Client: The target is a cell wall-binding protein from Micromonospora, possibly a single domain of it: MSGVSLTLHAMTTWLYAYDGGKPFAWTSDGRDYWIVGGSTWWARRDGKWLYSPRGRVVGYFDGQTVYDSDTHRPAYFVG

The starting nanobody, numbered sequentially along its chain, is: QVQLVESGGGLVQAGDSLRLSCAASGLTSPIKALGWFRQAPGREREFVASIDLDTGITYGTDSVKGRFAISRDNAKNTMYLQMNSLKPEDTAVYYCAAGEYRGDLLTFKYWGQGTQVTVSS

Here is the predicted structure of the unmutated complex.
């Protein structure tokens, strides 16, 4: 099991970096995503879209893949 | 220098309410959020709630939804966490934290010493 979230919740969903497969972020509610370590809020999901804490679109889901909103390349995948 | 001092913790019964306070001083201009985190014994620290200092918008984790409310008294630089319908699972040390944006990310960089909340069944 990867990442800090081993002790958080049974319903935790992880995002892993597309390159290399390292844990990047997690969510326990499907809405707010926290970077590994738990002190940095990365994004909030609304529908397929991921918005930064400042409201900028940073990514989007298509199936189990999160795409970077600027490059439209795969950035993360659901583990 | 940033200083965060929590108070208001204690021993209460399940179903009770408790109000935590965080006195914040020395807040620098990069600091844009105040928040509450908690850590139960043997567990990792987890986010509870936060308030954006510019907009007043609040965020809260699902496990406390409808039971806990964060607020701020701007005149006193004091943040509060109103905790209602407390459960034994809420037992933890509660930490006040201050966050800065790094680009579009919000990182909680400054931390208080914590205040113990114990909820007996």
């Amino acid at each position: 099991m990867s990442g800090v979230s081993l002790t958080l919740h049974a319903m935790t969903t992880w995002l892993y970096a597309y390159d290399g497969g390292k844990p990047f972020a997690w969510t326990s509610d499907g809405r707010d995503y926290w970077i590994v370590g738990g002190s940095t809020w990365w994004a909030r999901r609304d529908g397929k879209w991921l918005y930064s804490p400042r409201g900028r679109v940073v990514g989007y889901f298509d199936g189990q893949t999160v795409y970077d909103s600027d490059t439209h390349r795969p950035a993360y995948f659901v583990g | 220098q940033v200083q965060l001092v929590e108070s208001g913790g204690g021993l209460v019964q399940a179903g009770d309410s408790l109000r935590l306070s965080c006195a914040a001083s020395g807040l620098t201009s990069p600091i844009k959020a105040l928040g509450w985190f908690r850590q139960a014994p043997g567990r990792e620290r987890e986010f509870v709630a936060s308030i954006d200092l510019d907009t007043g918008i609040t965020y809260g984790t699902d496990s406390v939804k409808g039971r806990f409310a964060i607020s701020r008294d701007n005149a006193k630089n004091t943040m509060y966490l109103q905790m209602n319908s407390l459960k034994p699972e809420d037992t933890a040390v509660y930490y006040c934290a201050a966050g800065e944006y790094r680009g579009d990310l919000l990182t909680f960089k400054y931390w208080g010493q914590g205040t113990q909340v114990t909820v007996s069944s």

Consultant: All structures and binding effects discussed here are computed predictions, and none has been measured.

Client: The first trial is p.Tyr101Trp, in the nanobody's CDR3 loop. What happens?

Consultant: It is predicted to impair binding. Tyr101 lies against Arg54 in a target loop. Tryptophan keeps that contact and reaches target Pro53, while the binder's Leu106 loses its own contact with that proline. The larger ring may disturb its neighbour's fit.

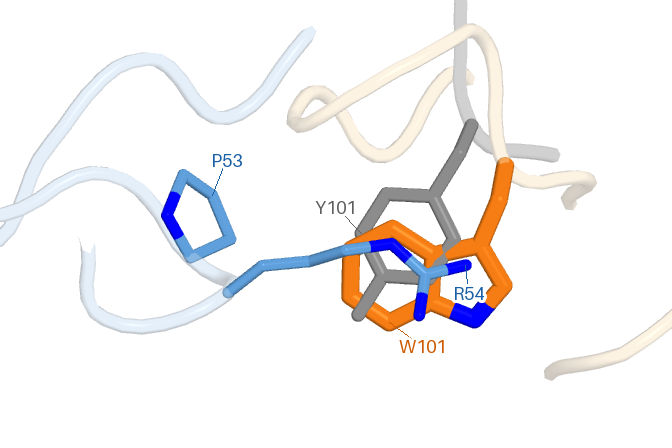
The p.Tyr101Trp substitution beside target Pro53 and Arg54, with the old side chain gray, the new one orange and target residues blue. Dashes in these pictures mark polar contacts in a single prediction; the text goes by what most predictions agree on, which may be fewer bonds.

Client: What about p.Leu106Gly, also in CDR3?

Consultant: Computed binding goes down sharply. Leu106 forms a backbone-to-backbone hydrogen bond with Trp41, in a target strand, and rests against both Trp41 and Pro53. With glycine, the complex cannot be placed reliably. Losing the hydrophobic side chain and loosening the backbone could both contribute.

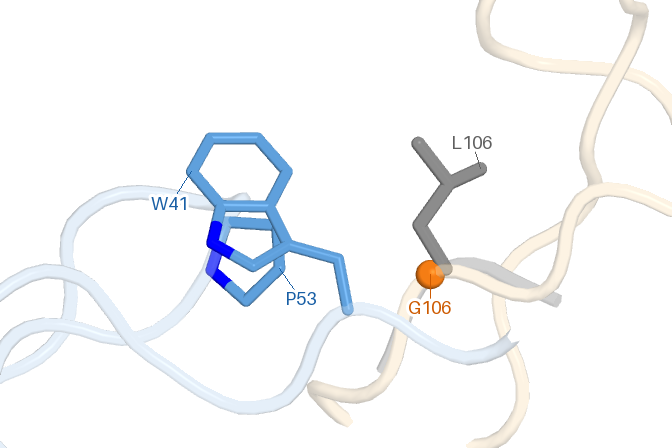
The p.Leu106Gly substitution with target Trp41 and Pro53.

Client: And p.Leu106Ala?

Consultant: This too is predicted to impair binding severely, leaving no dependable model of the complex. Alanine is less flexible than glycine, so flexibility is unlikely to be the whole story. A methyl group probably covers too little of target Trp41 and Pro53.

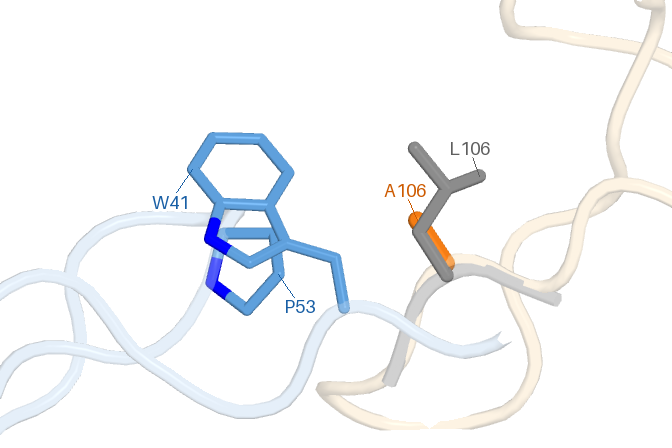
Target Trp41 and Pro53 around p.Leu106Ala.

Client: How does p.Tyr101Arg fare?

Consultant: Computed binding goes down, and the binder's placement becomes uncertain. The substitution replaces an aromatic ring beside target Arg54 with another positive charge, so repulsion is a plausible cause.

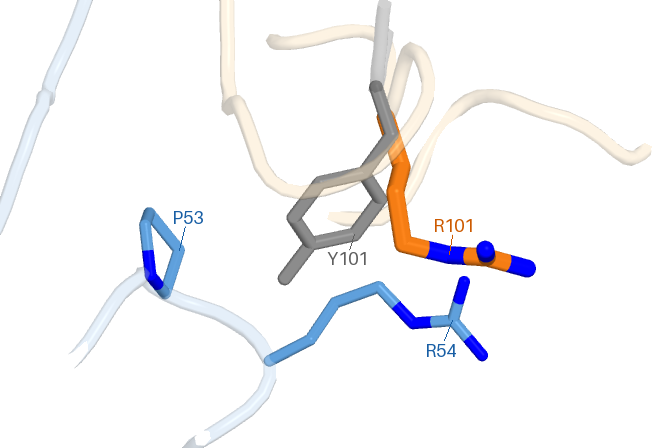
The p.Tyr101Arg substitution near target Pro53 and Arg54.

Client: What does p.Leu106Pro do?

Consultant: It is predicted to impair binding greatly, and no trustworthy arrangement emerges. Proline restricts the backbone and has no amide hydrogen to donate, which probably suits the pairing with target Trp41 poorly.

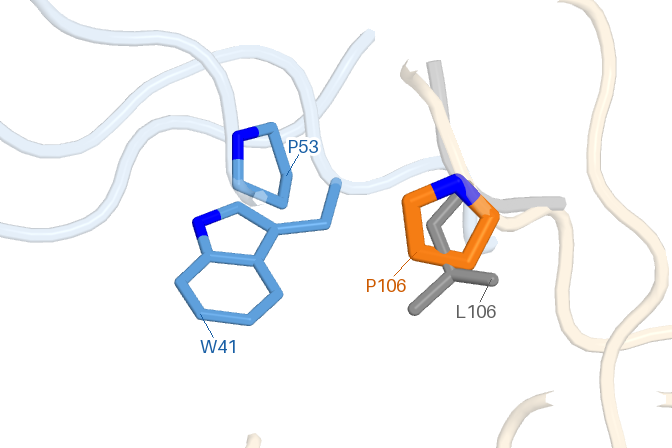
The p.Leu106Pro substitution with target Trp41 and Pro53.

Client: And a larger residue there, p.Leu106Tyr?

Consultant: Computed binding goes down steeply. The modelled complex is too uncertain to read contacts from, but a long, rigid ring may not fit where leucine nestles against target Trp41 and Pro53.

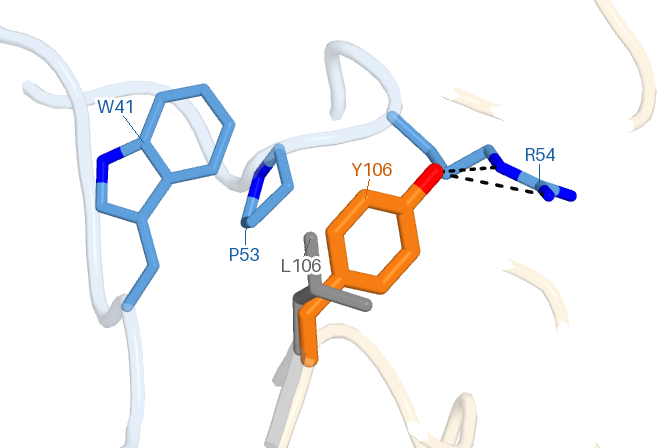
Target Trp41, Pro53 and Arg54 around p.Leu106Tyr.

Client: What about p.Phe108Leu, further along CDR3?

Consultant: It is predicted to impair binding badly. Phe108 lies against Trp34 in a target strand, and its backbone hydrogen-bonds to that of target Ser39. The leucine variant has no reliable placement. Since leucine is also hydrophobic, the ring's size or flat shape seems to matter.

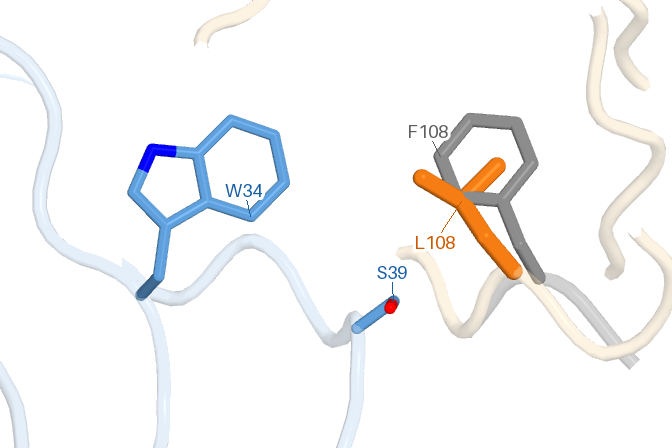
The p.Phe108Leu substitution with target Trp34 and Ser39.

Client: What comes of p.Tyr101Phe?

Consultant: Computed binding is about unchanged. Phenylalanine still rests against target Arg54, suggesting that the hydroxyl adds little in this design. Elsewhere, binder Tyr59 loses contact with target Arg44, and binder Asp62 with target Asp29, at no evident net cost. Tyrosine stays.

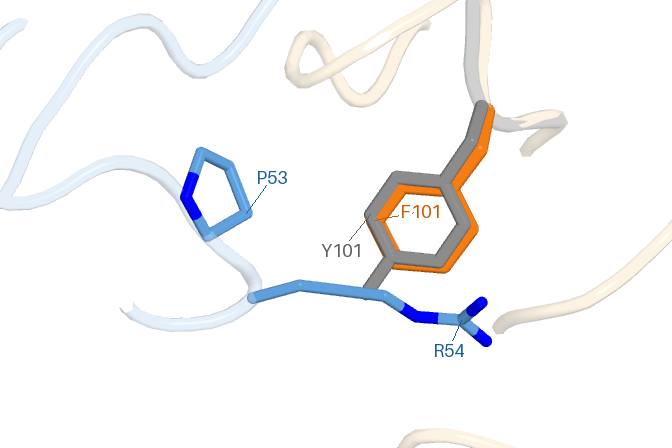
The p.Tyr101Phe substitution beside target Pro53 and Arg54.

Client: And p.Leu106Val?

Consultant: Computed binding goes down, though less than with the earlier replacements here. Valine keeps the backbone bond to target Trp41 and still touches Trp41 and Pro53. Target Arg54 even gains salt bridges from binder Asp52 and Asp54 and a hydrogen bond from binder Tyr101, while binder Asp62 loses contact with target Asp29. These contacts do not explain the decline; perhaps the shorter side chain fills the space less well.

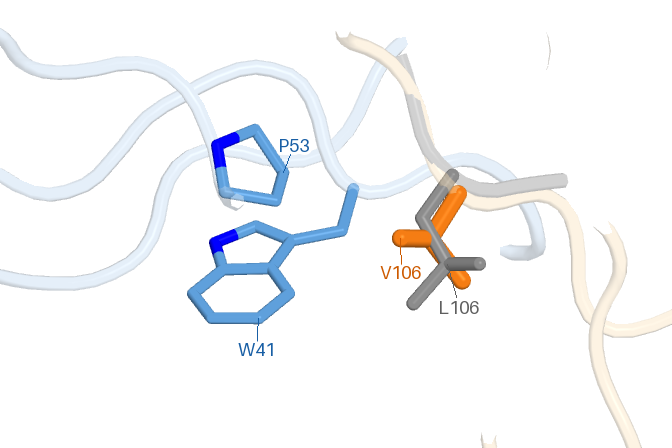
Target Trp41 and Pro53 around p.Leu106Val.

Client: How about p.Leu106Asp?

Consultant: It is predicted to impair binding heavily, and the binder's position is left unresolved. Aspartate resembles leucine in outline, but burying its charge against target Trp41 and Pro53 would probably be costly. The starting nanobody remains the best design so far.

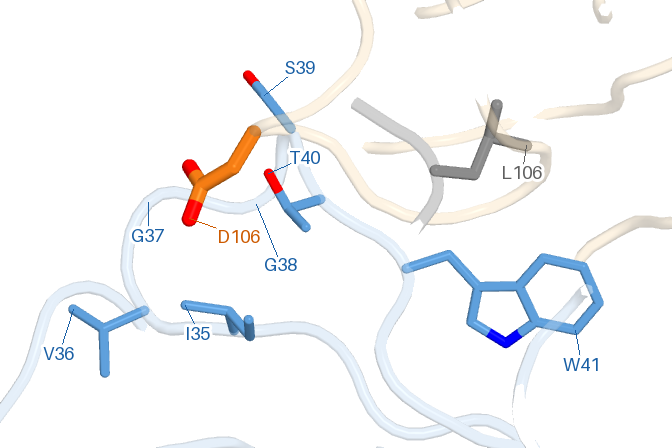
The p.Leu106Asp variant laid onto the earlier design's pose, with target residues Ile35 through Trp41.

Client: What happens next door in CDR3, with p.Leu105Tyr?

Consultant: Computed binding holds about level. Leu105 touches target Thr40 and Trp42, both in a strand, and tyrosine keeps only the Trp42 contact. This position appears more tolerant than its neighbour, but the substitution is not kept.

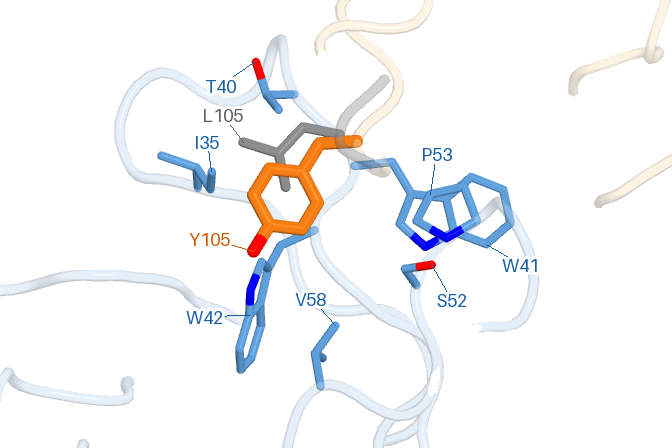
The p.Leu105Tyr substitution among target residues including Thr40, Trp41 and Trp42.

Client: And p.Thr107His, in the same loop?

Consultant: It is predicted to improve binding. Threonine hydrogen-bonds to target Thr40, and histidine does too, so the contacts offer no clear reason for the gain. The ring may cover that surface more fully while remaining polar. This becomes the best design so far.

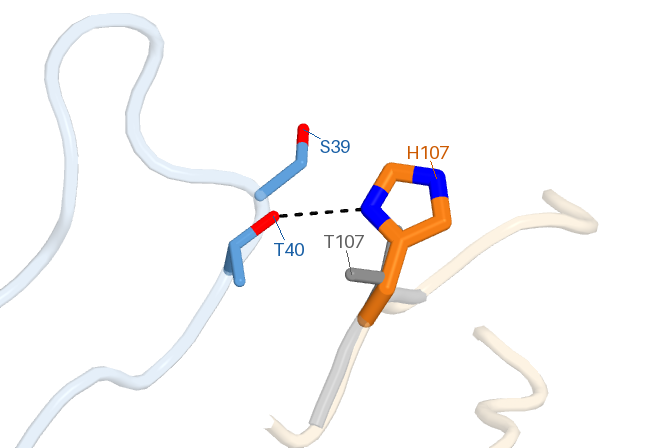
The p.Thr107His substitution with target Ser39 and Thr40.

Client: With His107 in place, what does p.Leu105Ser do?

Consultant: Computed binding goes up. Where leucine rested on target Thr40 and Trp42, serine only grazes them, along with Ile35, Trp41 and Pro53. No new bond accounts for the gain. Together with the tyrosine result, it suggests that bulk earns little here, and a small polar residue may let the loop settle more easily. Ser105 is carried forward.

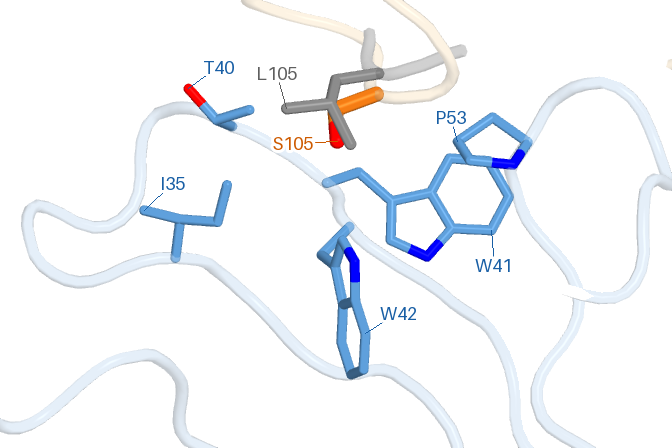
The p.Leu105Ser substitution with target Ile35, Thr40, Trp41, Trp42 and Pro53.

Client: What about p.His107Asn on that design?

Consultant: Computed binding stays much the same. Asparagine preserves the hydrogen bond to target Thr40, so a ring seems unnecessary. Binder Asp104 loses contact with target Ser52, while binder Asp62 is no longer close to the like charge of target Asp29. His107 stays in the best design so far.

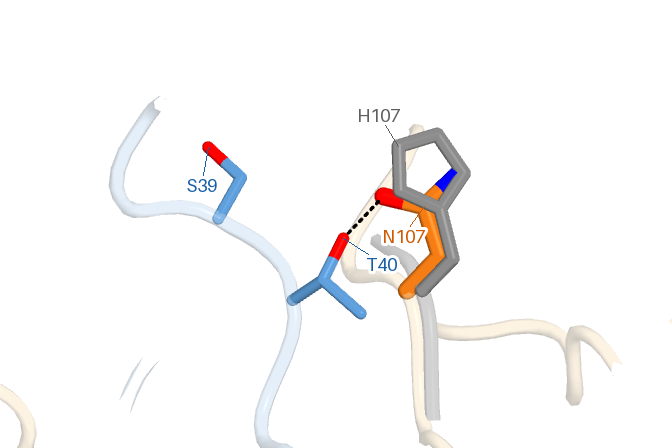
Target Ser39 and Thr40 around p.His107Asn.

Client: How does p.Asp104Thr, also in CDR3, turn out?

Consultant: It is predicted to improve binding. Asp104 touches Ser52 and Arg56 in a target loop and forms a salt bridge with Arg56; threonine keeps only the packing against Arg56. Meanwhile, target Arg54 gains salt bridges from Asp52 and Asp54 in the binder's CDR2, plus a hydrogen bond from binder Tyr101. The like-charge pairing of binder Asp62 and target Asp29 also disappears.

These shifts may outweigh the lost salt bridge, although the same Arg54 bonds appeared with p.Leu106Val, so they do not guarantee a gain. Thr104 joins the best design so far.

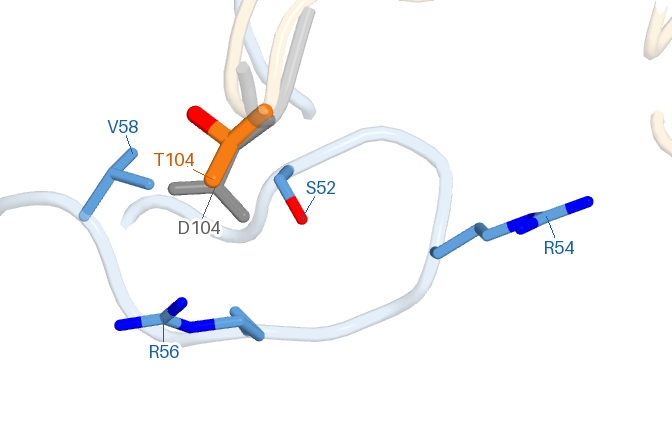
The p.Asp104Thr substitution with target Ser52, Arg54, Arg56 and Val58.

Client: And p.Tyr101Ser?

Consultant: Computed binding goes down. Tyr101 now both lies against target Arg54 and hydrogen-bonds to it, whereas serine scarcely reaches it. A new contact between binder Thr104 and target Val58 does not compensate. Serine retains a hydroxyl but presumably lacks the ring's reach and surface, so tyrosine stays.

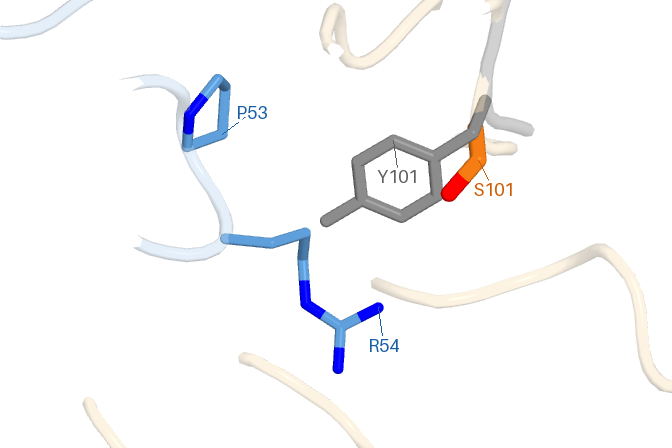
The p.Tyr101Ser substitution beside target Pro53 and Arg54.

Client: Which design is best overall?

Consultant: The one carrying p.Asp104Thr + p.Leu105Ser + p.Thr107His. It is predicted to bind far better than the starting nanobody, and its interface is modelled with confidence. Its sequence is: QVQLVESGGGLVQAGDSLRLSCAASGLTSPIKALGWFRQAPGREREFVASIDLDTGITYGTDSVKGRFAISRDNAKNTMYLQMNSLKPEDTAVYYCAAGEYRGTSLHFKYWGQGTQVTVSS

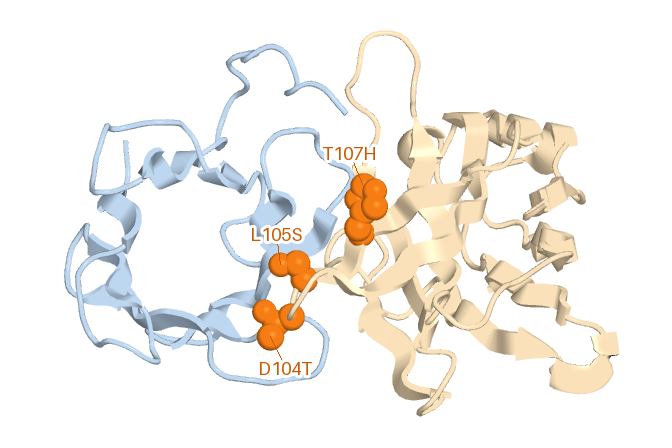
The whole final complex, with the target pale blue, the binder pale orange and side chains that differ from the start as orange spheres.

Client: So what does this target want from a binder?

Consultant: The predictions favor a CDR3 that pairs its backbone with target Trp41 and Ser39, anchored by binder Leu106 against Trp41 and Pro53 and binder Phe108 against Trp34. Around those anchors, they favor tyrosine at binder position 101 facing target Arg54, with phenylalanine comparable in the starting design. Uncharged threonine suits 104, small polar serine suits 105, and histidine or asparagine at 107 supplies a hydrogen bond to target Thr40.

Other modelled contacts come from positions that no trial varies, so their importance is untested. In CDR2, Asp52 and Asp54 pair with target Arg54, and Tyr59 rests on target Trp41 and Arg44. In the framework, Phe37 and Phe47 meet target Trp34, Asp62 forms a salt bridge with target Arg31, Glu44 touches target His9, and Arg45 hydrogen-bonds to target Ser39.

The predictions argue against smaller, bulkier, charged or backbone-restricting replacements for binder Leu106, against leucine at 108, and against tryptophan, arginine or serine at 101. They favor keeping the hydrophobic anchors intact and adjusting the residues beside them.